How can a small helical protein hold on to a surface where charged side chains lie right beside aromatic rings? A KTSC domain-containing protein from Kroppenstedtia poses this problem across its strands and neighbouring loops. Covering the rings calls for nonpolar packing, but covering a charge costs it water, which a polar partner must replace.

The target sequence is: MEDSRYDYDLEKVSYDDLKEILACGREIEFYYKGVRYSITHVASGFSLCRYHSPDPWNFPDDQELLKKARIDGKSLKKIWGEVTVEEIF

The starting 74-residue minibinder is: SATERLVQRAIDDAEAVVRRIAAGGRSAVSREELESLLALLKRAAEALRREGKDGSSEFLILEMHVRYVERQLQ

Co-folded model of the target and the binder:
């Protein structure tokens, strides 16, 4: 199977790109206001992980994560313009 | 703690390798370096598991990097 993943310009990852990344089951690391986060993906679903915080926020799928995840009380959609993407896995 | 330091080292090393591969391709990092990194990541994950932290954010992040490095070694 040939790897046909999109190569994203990390400086130009839009919120629509984030939706595509998660829909493909990929994982992503980003910074928001100096705090590093990862969205991880395992067989049971997706998790939002904040560095130095022990408790991940687990979701059954990408759509629930996008709808319900909050950072500083704001949705990922609302904050995405202030995010710096570090890596897409 | 010793576990916290091990985990931080493993994550820092993994992220540096990810950046090097992103910049220079798979050939930027030797198989030997990837195998050493994989062993370090697994030691850190096991240390967290022994402390009952195999549902923690740090454990999930380590396992994400384990999967990444395993893909690079295939």
């Amino acid at each position: 199977m040939e790897d046909s993943r999109y190569d994203y310009d990390l400086e130009k990852v839009s919120y629509d790109d984030l939706k595509e990344i998660l829909a493909c089951g990929r994982e992503i690391e980003f910074y928001y206001k100096g705090v590093r986060y990862s969205i991880t993906h395992v067989a049971s679903g997706f998790s939002l992980c904040r560095y130095h915080s022990p408790d991940p926020w687990n979701f059954p799928d990408d759509q629930e994560l996008l709808k319900k995840a909050r950072i500083d009380g704001k949705s990922l959609k609302k904050i995405w313009g202030e995010v710096t993407v570090e890596e897409i896995f | 703690s010793a576990t916290e330091r091990l985990v931080q080292r493993a994550i820092d090393d993994a992220e540096a390798v990810v950046r090097r591969i992103a910049a220079g391709g798979r050939s930027a990092v030797s198989r030997e370096e990837l195998e050493s990194l994989l062993a370090l990541l697994k030691r850190a994950a096991e240390a967290l598991r022994r402390e009952g932290k195999d549902g923690s954010s740090e454990f999930l992040i380590l396992e994400m990097h384990v999967r990444y490095v395993e893909r690079q070694l295939q």

All structures and binding effects described here are computed predictions rather than measurements. The starting binder meets the target through helices 1 and 3. Each candidate makes one or more replacements in the binder and is compared with the best design so far, initially this starting sequence.

What does S56→N + R67→Y do to binding?

Predicted binding becomes much weaker. The binder's loop residue S56 only grazes target P54 and P56, whereas R67 on helix 3 forms a salt bridge with target E27 and a hydrogen bond to the H41 backbone. The candidate cannot be placed reliably. Losing the positive charge is a plausible cause, though the replacements are not tested separately.

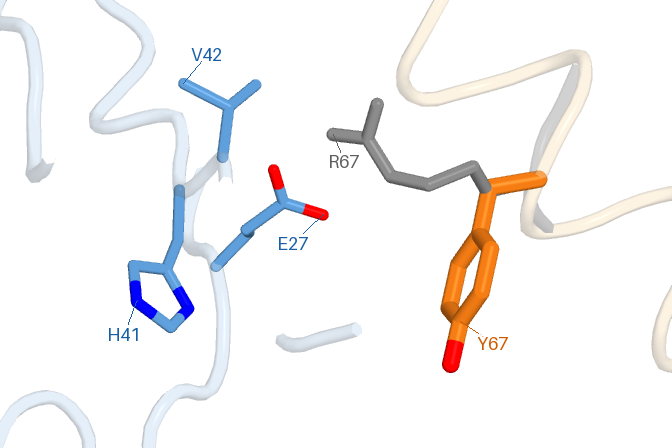
R67→Y is laid onto the earlier pose near target E27, H41 and V42, with the old side chain gray, the new one orange and target residues blue. Throughout, dashed lines are the polar contacts of just the one model drawn; some don't hold up in repeat predictions, and the text doesn't count them.

Is R67→K + Y68→F an improvement over the best design so far?

No, it is predicted to be a large step backward, with no dependable bound arrangement. Both helix 3 replacements look conservative. Yet lysine lacks the reach and branched tip that may let arginine engage target E27 and H41 together, and phenylalanine drops the hydroxyl from the ring that rests on target F89. Either could be responsible.

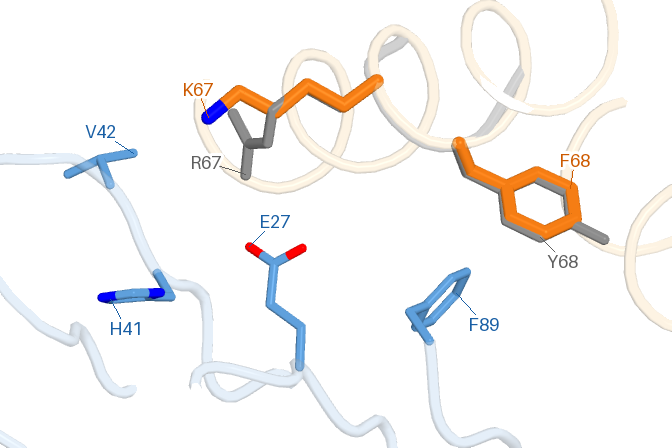
R67→K + Y68→F is laid onto the earlier pose beside target E27, H41 and F89.

Should M64→Q be avoided?

Yes, computed binding drops sharply. From helix 3, methionine lies against target E27, E29, T40 and F89. Glutamine is similar in length, but its amide is costly to remove from water and probably suits this spot less well. Its own contacts remain uncertain.

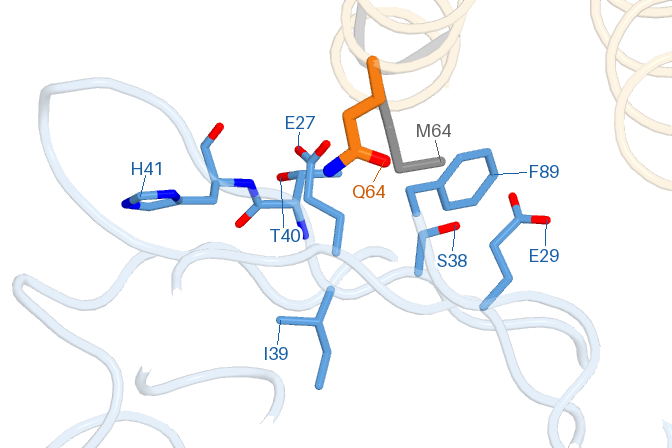
M64→Q is overlaid on the earlier pose among target E27, E29, T40 and F89.

What consequence does S57→R have for binding?

Binding is expected to weaken greatly. This helix 3 serine nestles against target C49 and hydrogen-bonds to the S53 backbone, while its own backbone bonds to that of target P54. No convincing complex emerges with arginine, which may be too bulky for so close an approach.

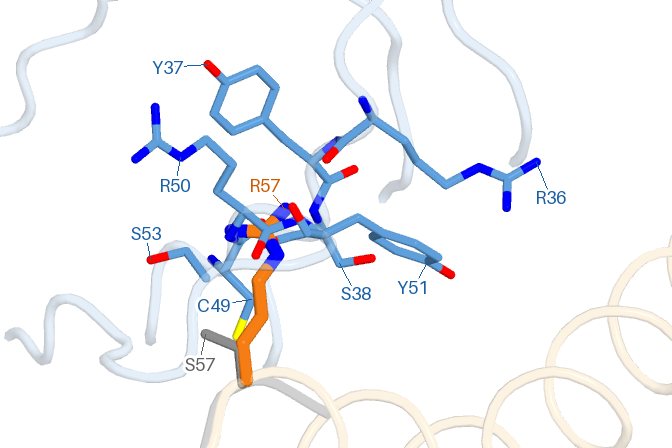
S57→R is laid onto the earlier pose near target C49, R50, Y51 and S53.

Does I61→V improve on the best design so far?

No, the prediction is far worse, and the binder's position becomes unclear. Isoleucine on helix 3 fits against target S38, C49 and Y51. Valine is just one carbon smaller, suggesting that nonpolar character is not enough without the size to fill this patch.

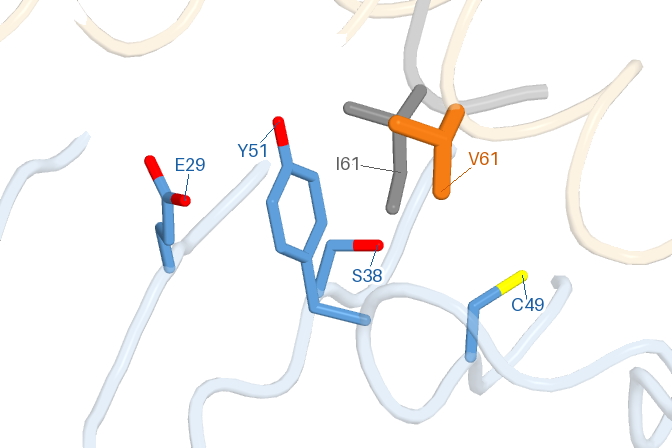
I61→V is shown with target S38, C49 and Y51.

Is R71→Y a replacement to avoid?

Yes, predicted binding drops, though less severely. The helix 3 arginine sits near target R5, another positive charge, while tyrosine finds no lasting partner. Removing an apparent repulsion might be expected to help, so the contacts do not explain this result.

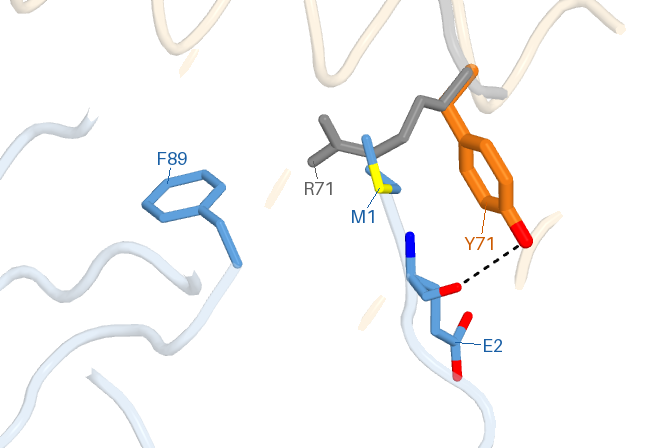
R71→Y is shown with target M1, E2 and F89.

How does I11→V + I61→K affect binding?

Modelled binding becomes much weaker, and no trustworthy placement is found. Binder I11 on helix 1 only brushes target Y51, while I61 sits against target S38, C49 and Y51. Putting a charge into that packing site is the likelier problem, although valine could contribute.

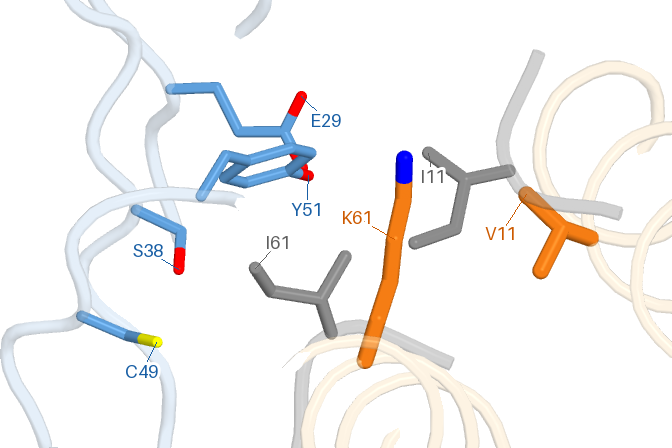
I11→V + I61→K appears with target E29, S38, C49 and Y51.

Is I11→T + Y68→E an improvement?

No, it is a large predicted setback that leaves the new contacts unresolved. Threonine makes the light contact with target Y51 more polar, and glutamate replaces the ring lying on target F89. A carboxylate is probably a poor partner for that phenyl ring, but its effect is not isolated.

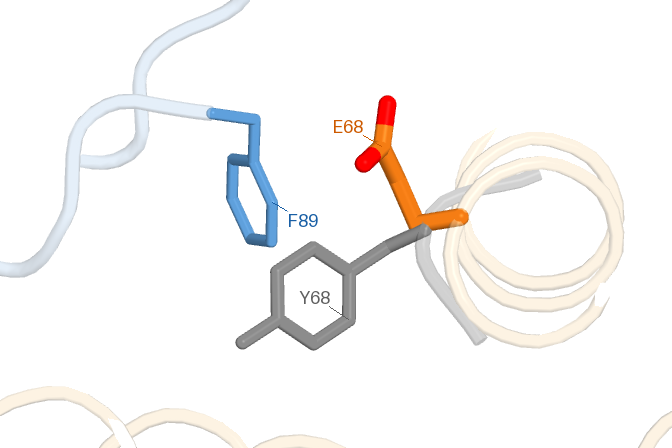
Y68→E is overlaid on the earlier pose beside target F89.

Should L60→F be avoided?

Yes, expected binding falls steeply. Leucine on helix 3 tucks against target T40, C49 and P56, and the candidate has no well-defined fit. Phenylalanine is also nonpolar, so its larger, rigid ring may simply be a poor match for the space.

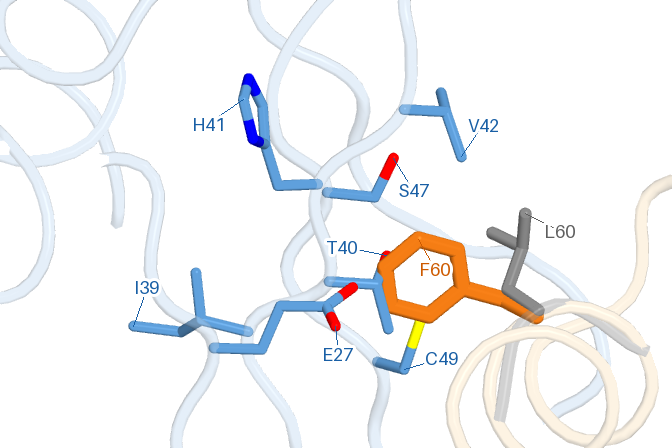
L60→F is laid onto the earlier pose near target T40, S47 and C49.

What happens to binding with Q8→H + S57→H?

It is predicted to become much weaker, with no reliable picture of the complex. Binder Q8 on helix 1 scarcely reaches target H52, whereas S57 lies close to target C49, S53 and P54. Together with the arginine result, this suggests limited room at position 57, though position 8 may share the blame.

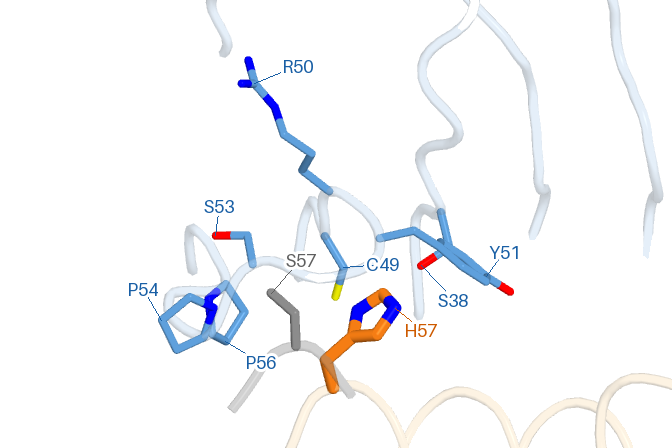
S57→H is shown with target C49, S53, P54 and P56.

Is V18→W better than the best design so far?

No, predicted binding is on par, and the replacement is not kept. On helix 1, tryptophan retains valine's packing against target E87 and F89 and also reaches R5. Binder R19 no longer sits near the like charge of target R36. There seems to be room for a large ring, but extra contact brings no clear benefit.

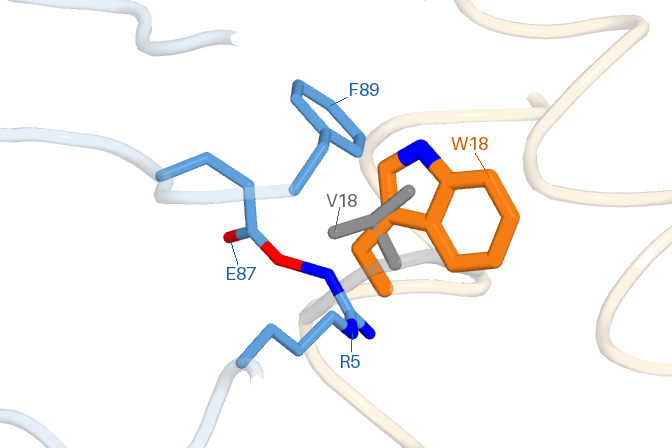
V18→W appears beside target R5, E87 and F89.

Should A22→R be avoided?

No, it greatly boosts predicted binding. Alanine on helix 1 hardly reaches target E87. Arginine forms salt bridges with target D7 and E87 and rests against L10, although binder M64 loses its packing on target E29. A long, positive side chain appears well suited to spanning the gap to these acids. This candidate becomes the best design so far, and R22 is carried forward.

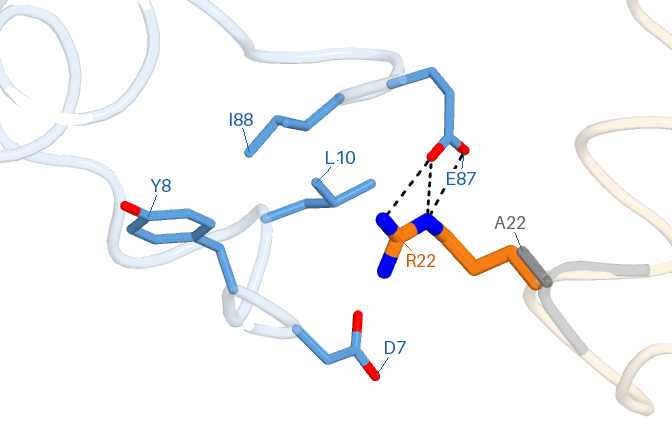
A22→R is shown with target D7, Y8, L10 and E87.

What consequence does I61→Y + R71→Y have for binding?

Computed binding becomes much weaker. Position 61 trades packing on target C49 and Y51 for packing on E29 and S38 and hydrogen bonds to E29 and R36. Binder Y71 sheds the positive charge near target R5 but only skims D3 and R5. Binder R19 also loses its salt bridge to target E86, and M64 its contact with target S38. R71→Y alone costs less in the starting design, so Y61 probably adds to the loss despite its hydrogen bonds.

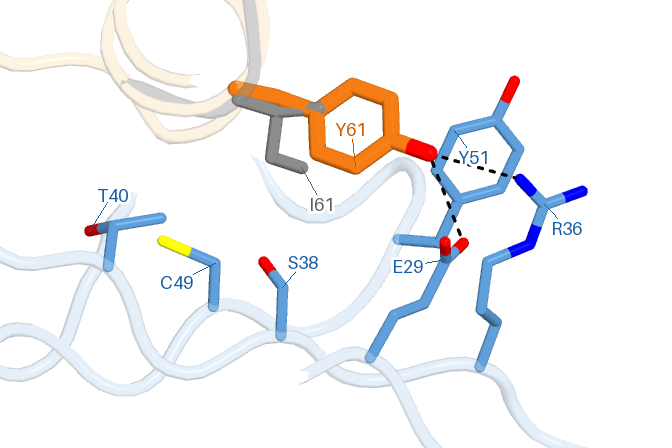
I61→Y is shown among target E29, R36, S38, C49 and Y51.

Is E58→D + H65→K an improvement over the best design so far?

Yes, predicted binding improves, and both helix 3 replacements are carried forward. Where glutamate has no stable partner, the shorter aspartate lies against target H52 and hydrogen-bonds to its side chain and backbone. Lysine gives up histidine's packing on target F89 for a salt bridge with E29 and a hydrogen bond to Y51, despite approaching the positive R36.

Other contacts adjust too. Binder Q8, S56 and S57 gain contacts with target H52, P54 and the R50 backbone, respectively, while binder S57, L60 and M64 lose those with the target's P54 backbone, T40 and S38. Neither replacement can be given sole credit.

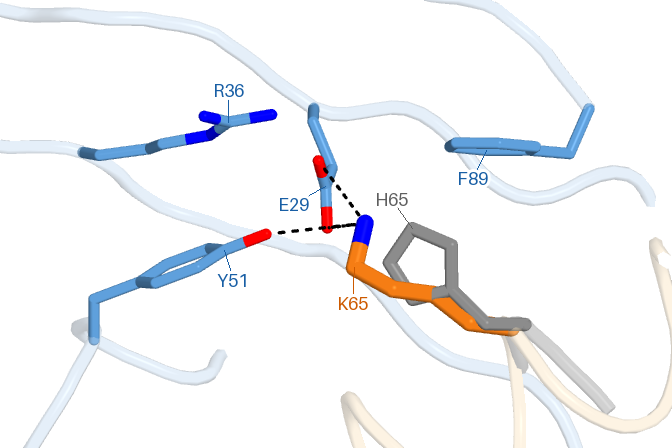
H65→K appears with target E29, R36, Y51 and F89.

Is D58→S a replacement to avoid?

Yes, modelled binding drops sharply. Serine keeps none of aspartate's hold on target H52. Binder S56 also leaves target P54, and binder S57 loses hydrogen bonds to the target backbone at R50 and S53. Aspartate therefore seems to steady this whole stretch in a way a small hydroxyl cannot.

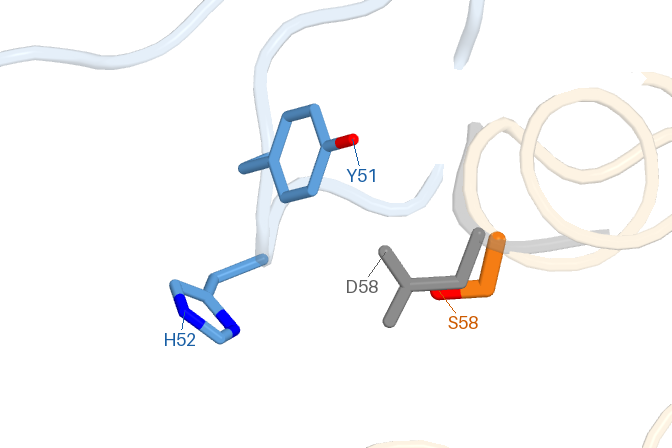
D58→S is shown beside target Y51 and H52.

What does D58→L do to binding?

Predicted binding becomes much weaker, and the binder has no clear resting place. Leucine branches much like aspartate, but its side chain cannot hydrogen-bond to target H52. Taken with the serine result, this suggests that both polarity and reach matter here.

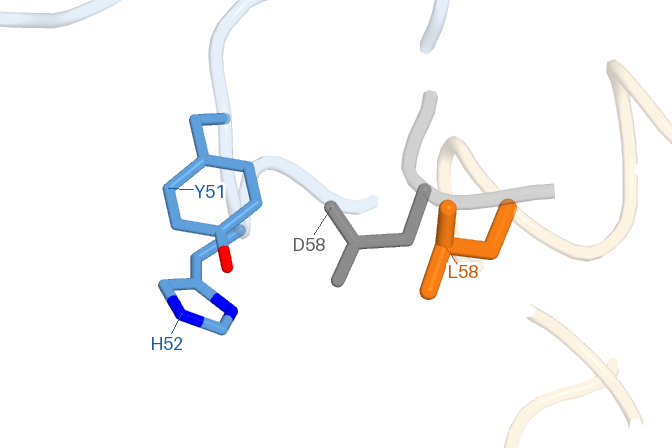
D58→L is shown beside target Y51 and H52.

Does E15→Y + R22→W improve on the best design so far?

No, it is a large step backward in the prediction. On helix 1, tyrosine exchanges the salt bridge to target R36 for packing on E86 and E87. Tryptophan touches target Y6 and L10 but loses the salt bridges to D7 and E87 and the hydrogen bond to the Y8 backbone. The binder shifts, costing D58 its packing on target H52 and K65 its bond to target Y51. Aromatic contact appears to be a poor substitute for these charge pairs.

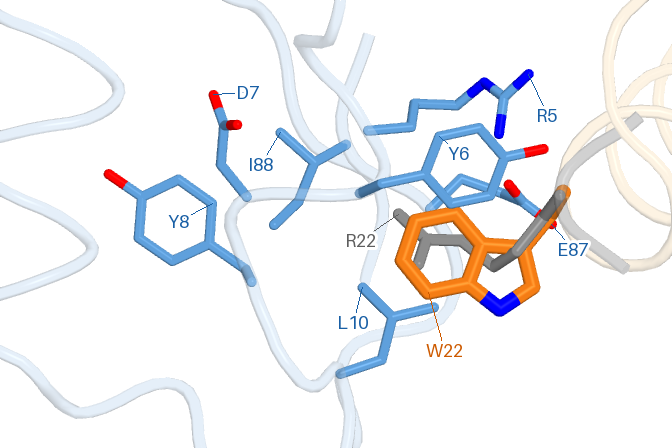
R22→W appears with target Y6, D7, Y8, L10 and E87.

Should R22→F + M64→R be avoided?

Yes, expected binding falls a long way, and no credible complex emerges. Phenylalanine cannot pair with target D7 and E87. Arginine at 64 might seem suited to target E27 and E29, but it may disrupt methionine's packing against them and F89. The two effects cannot be separated.

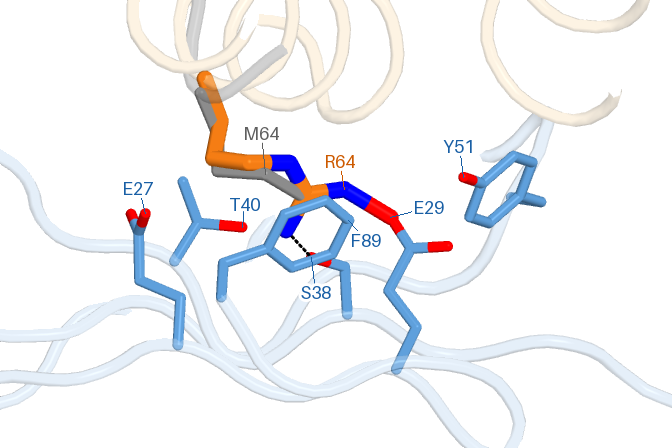
M64→R is shown with target E27, E29, T40 and F89.

Which design comes out best overall?

It carries A22→R + E58→D + H65→K, is predicted to bind far better than the start, and has a confidently modelled interface.

Its sequence is: SATERLVQRAIDDAEAVVRRIRAGGRSAVSREELESLLALLKRAAEALRREGKDGSSDFLILEMKVRYVERQLQ

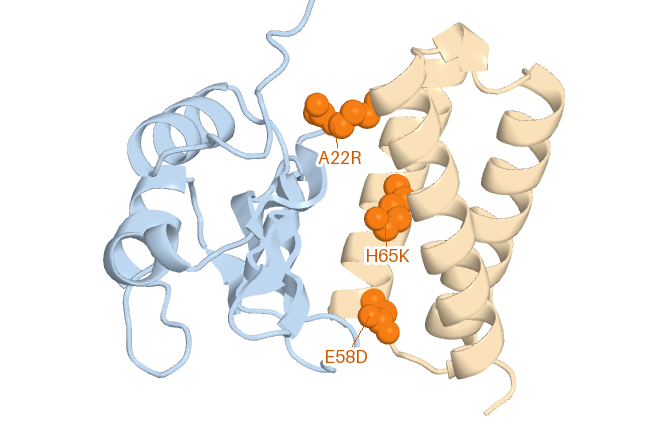
The final complex shows the target in pale blue and the binder in pale orange, with side chains that differ from the start as orange spheres.

What does this target want from a binder?

The predictions favor a closely fitted nonpolar centre on helix 3: L60 against target C49 and P56, I61 against target S38, C49 and Y51, and M64 against target E27, E29 and F89. Beside it, they favor a small serine at 57 and an aspartate at 58 to hydrogen-bond with the target's H52 and S53 loop. On helix 1, the clearest gain comes from arginine at 22 reaching target D7 and E87, while position 18 accepts valine or tryptophan.

The favored design also pairs binder E15, K65 and R67 with target R36, E29 and E27, respectively, and rests Y68 on target F89, although these positions are tested only in combined replacements. Arginine fares better than tyrosine at 71 for reasons the contacts leave open.

The predictions argue against bulk at binder positions 57 and 60, a smaller, larger or charged side chain at 61, a polar one at 64, and giving up the aspartate at 58 or the surrounding salt bridges.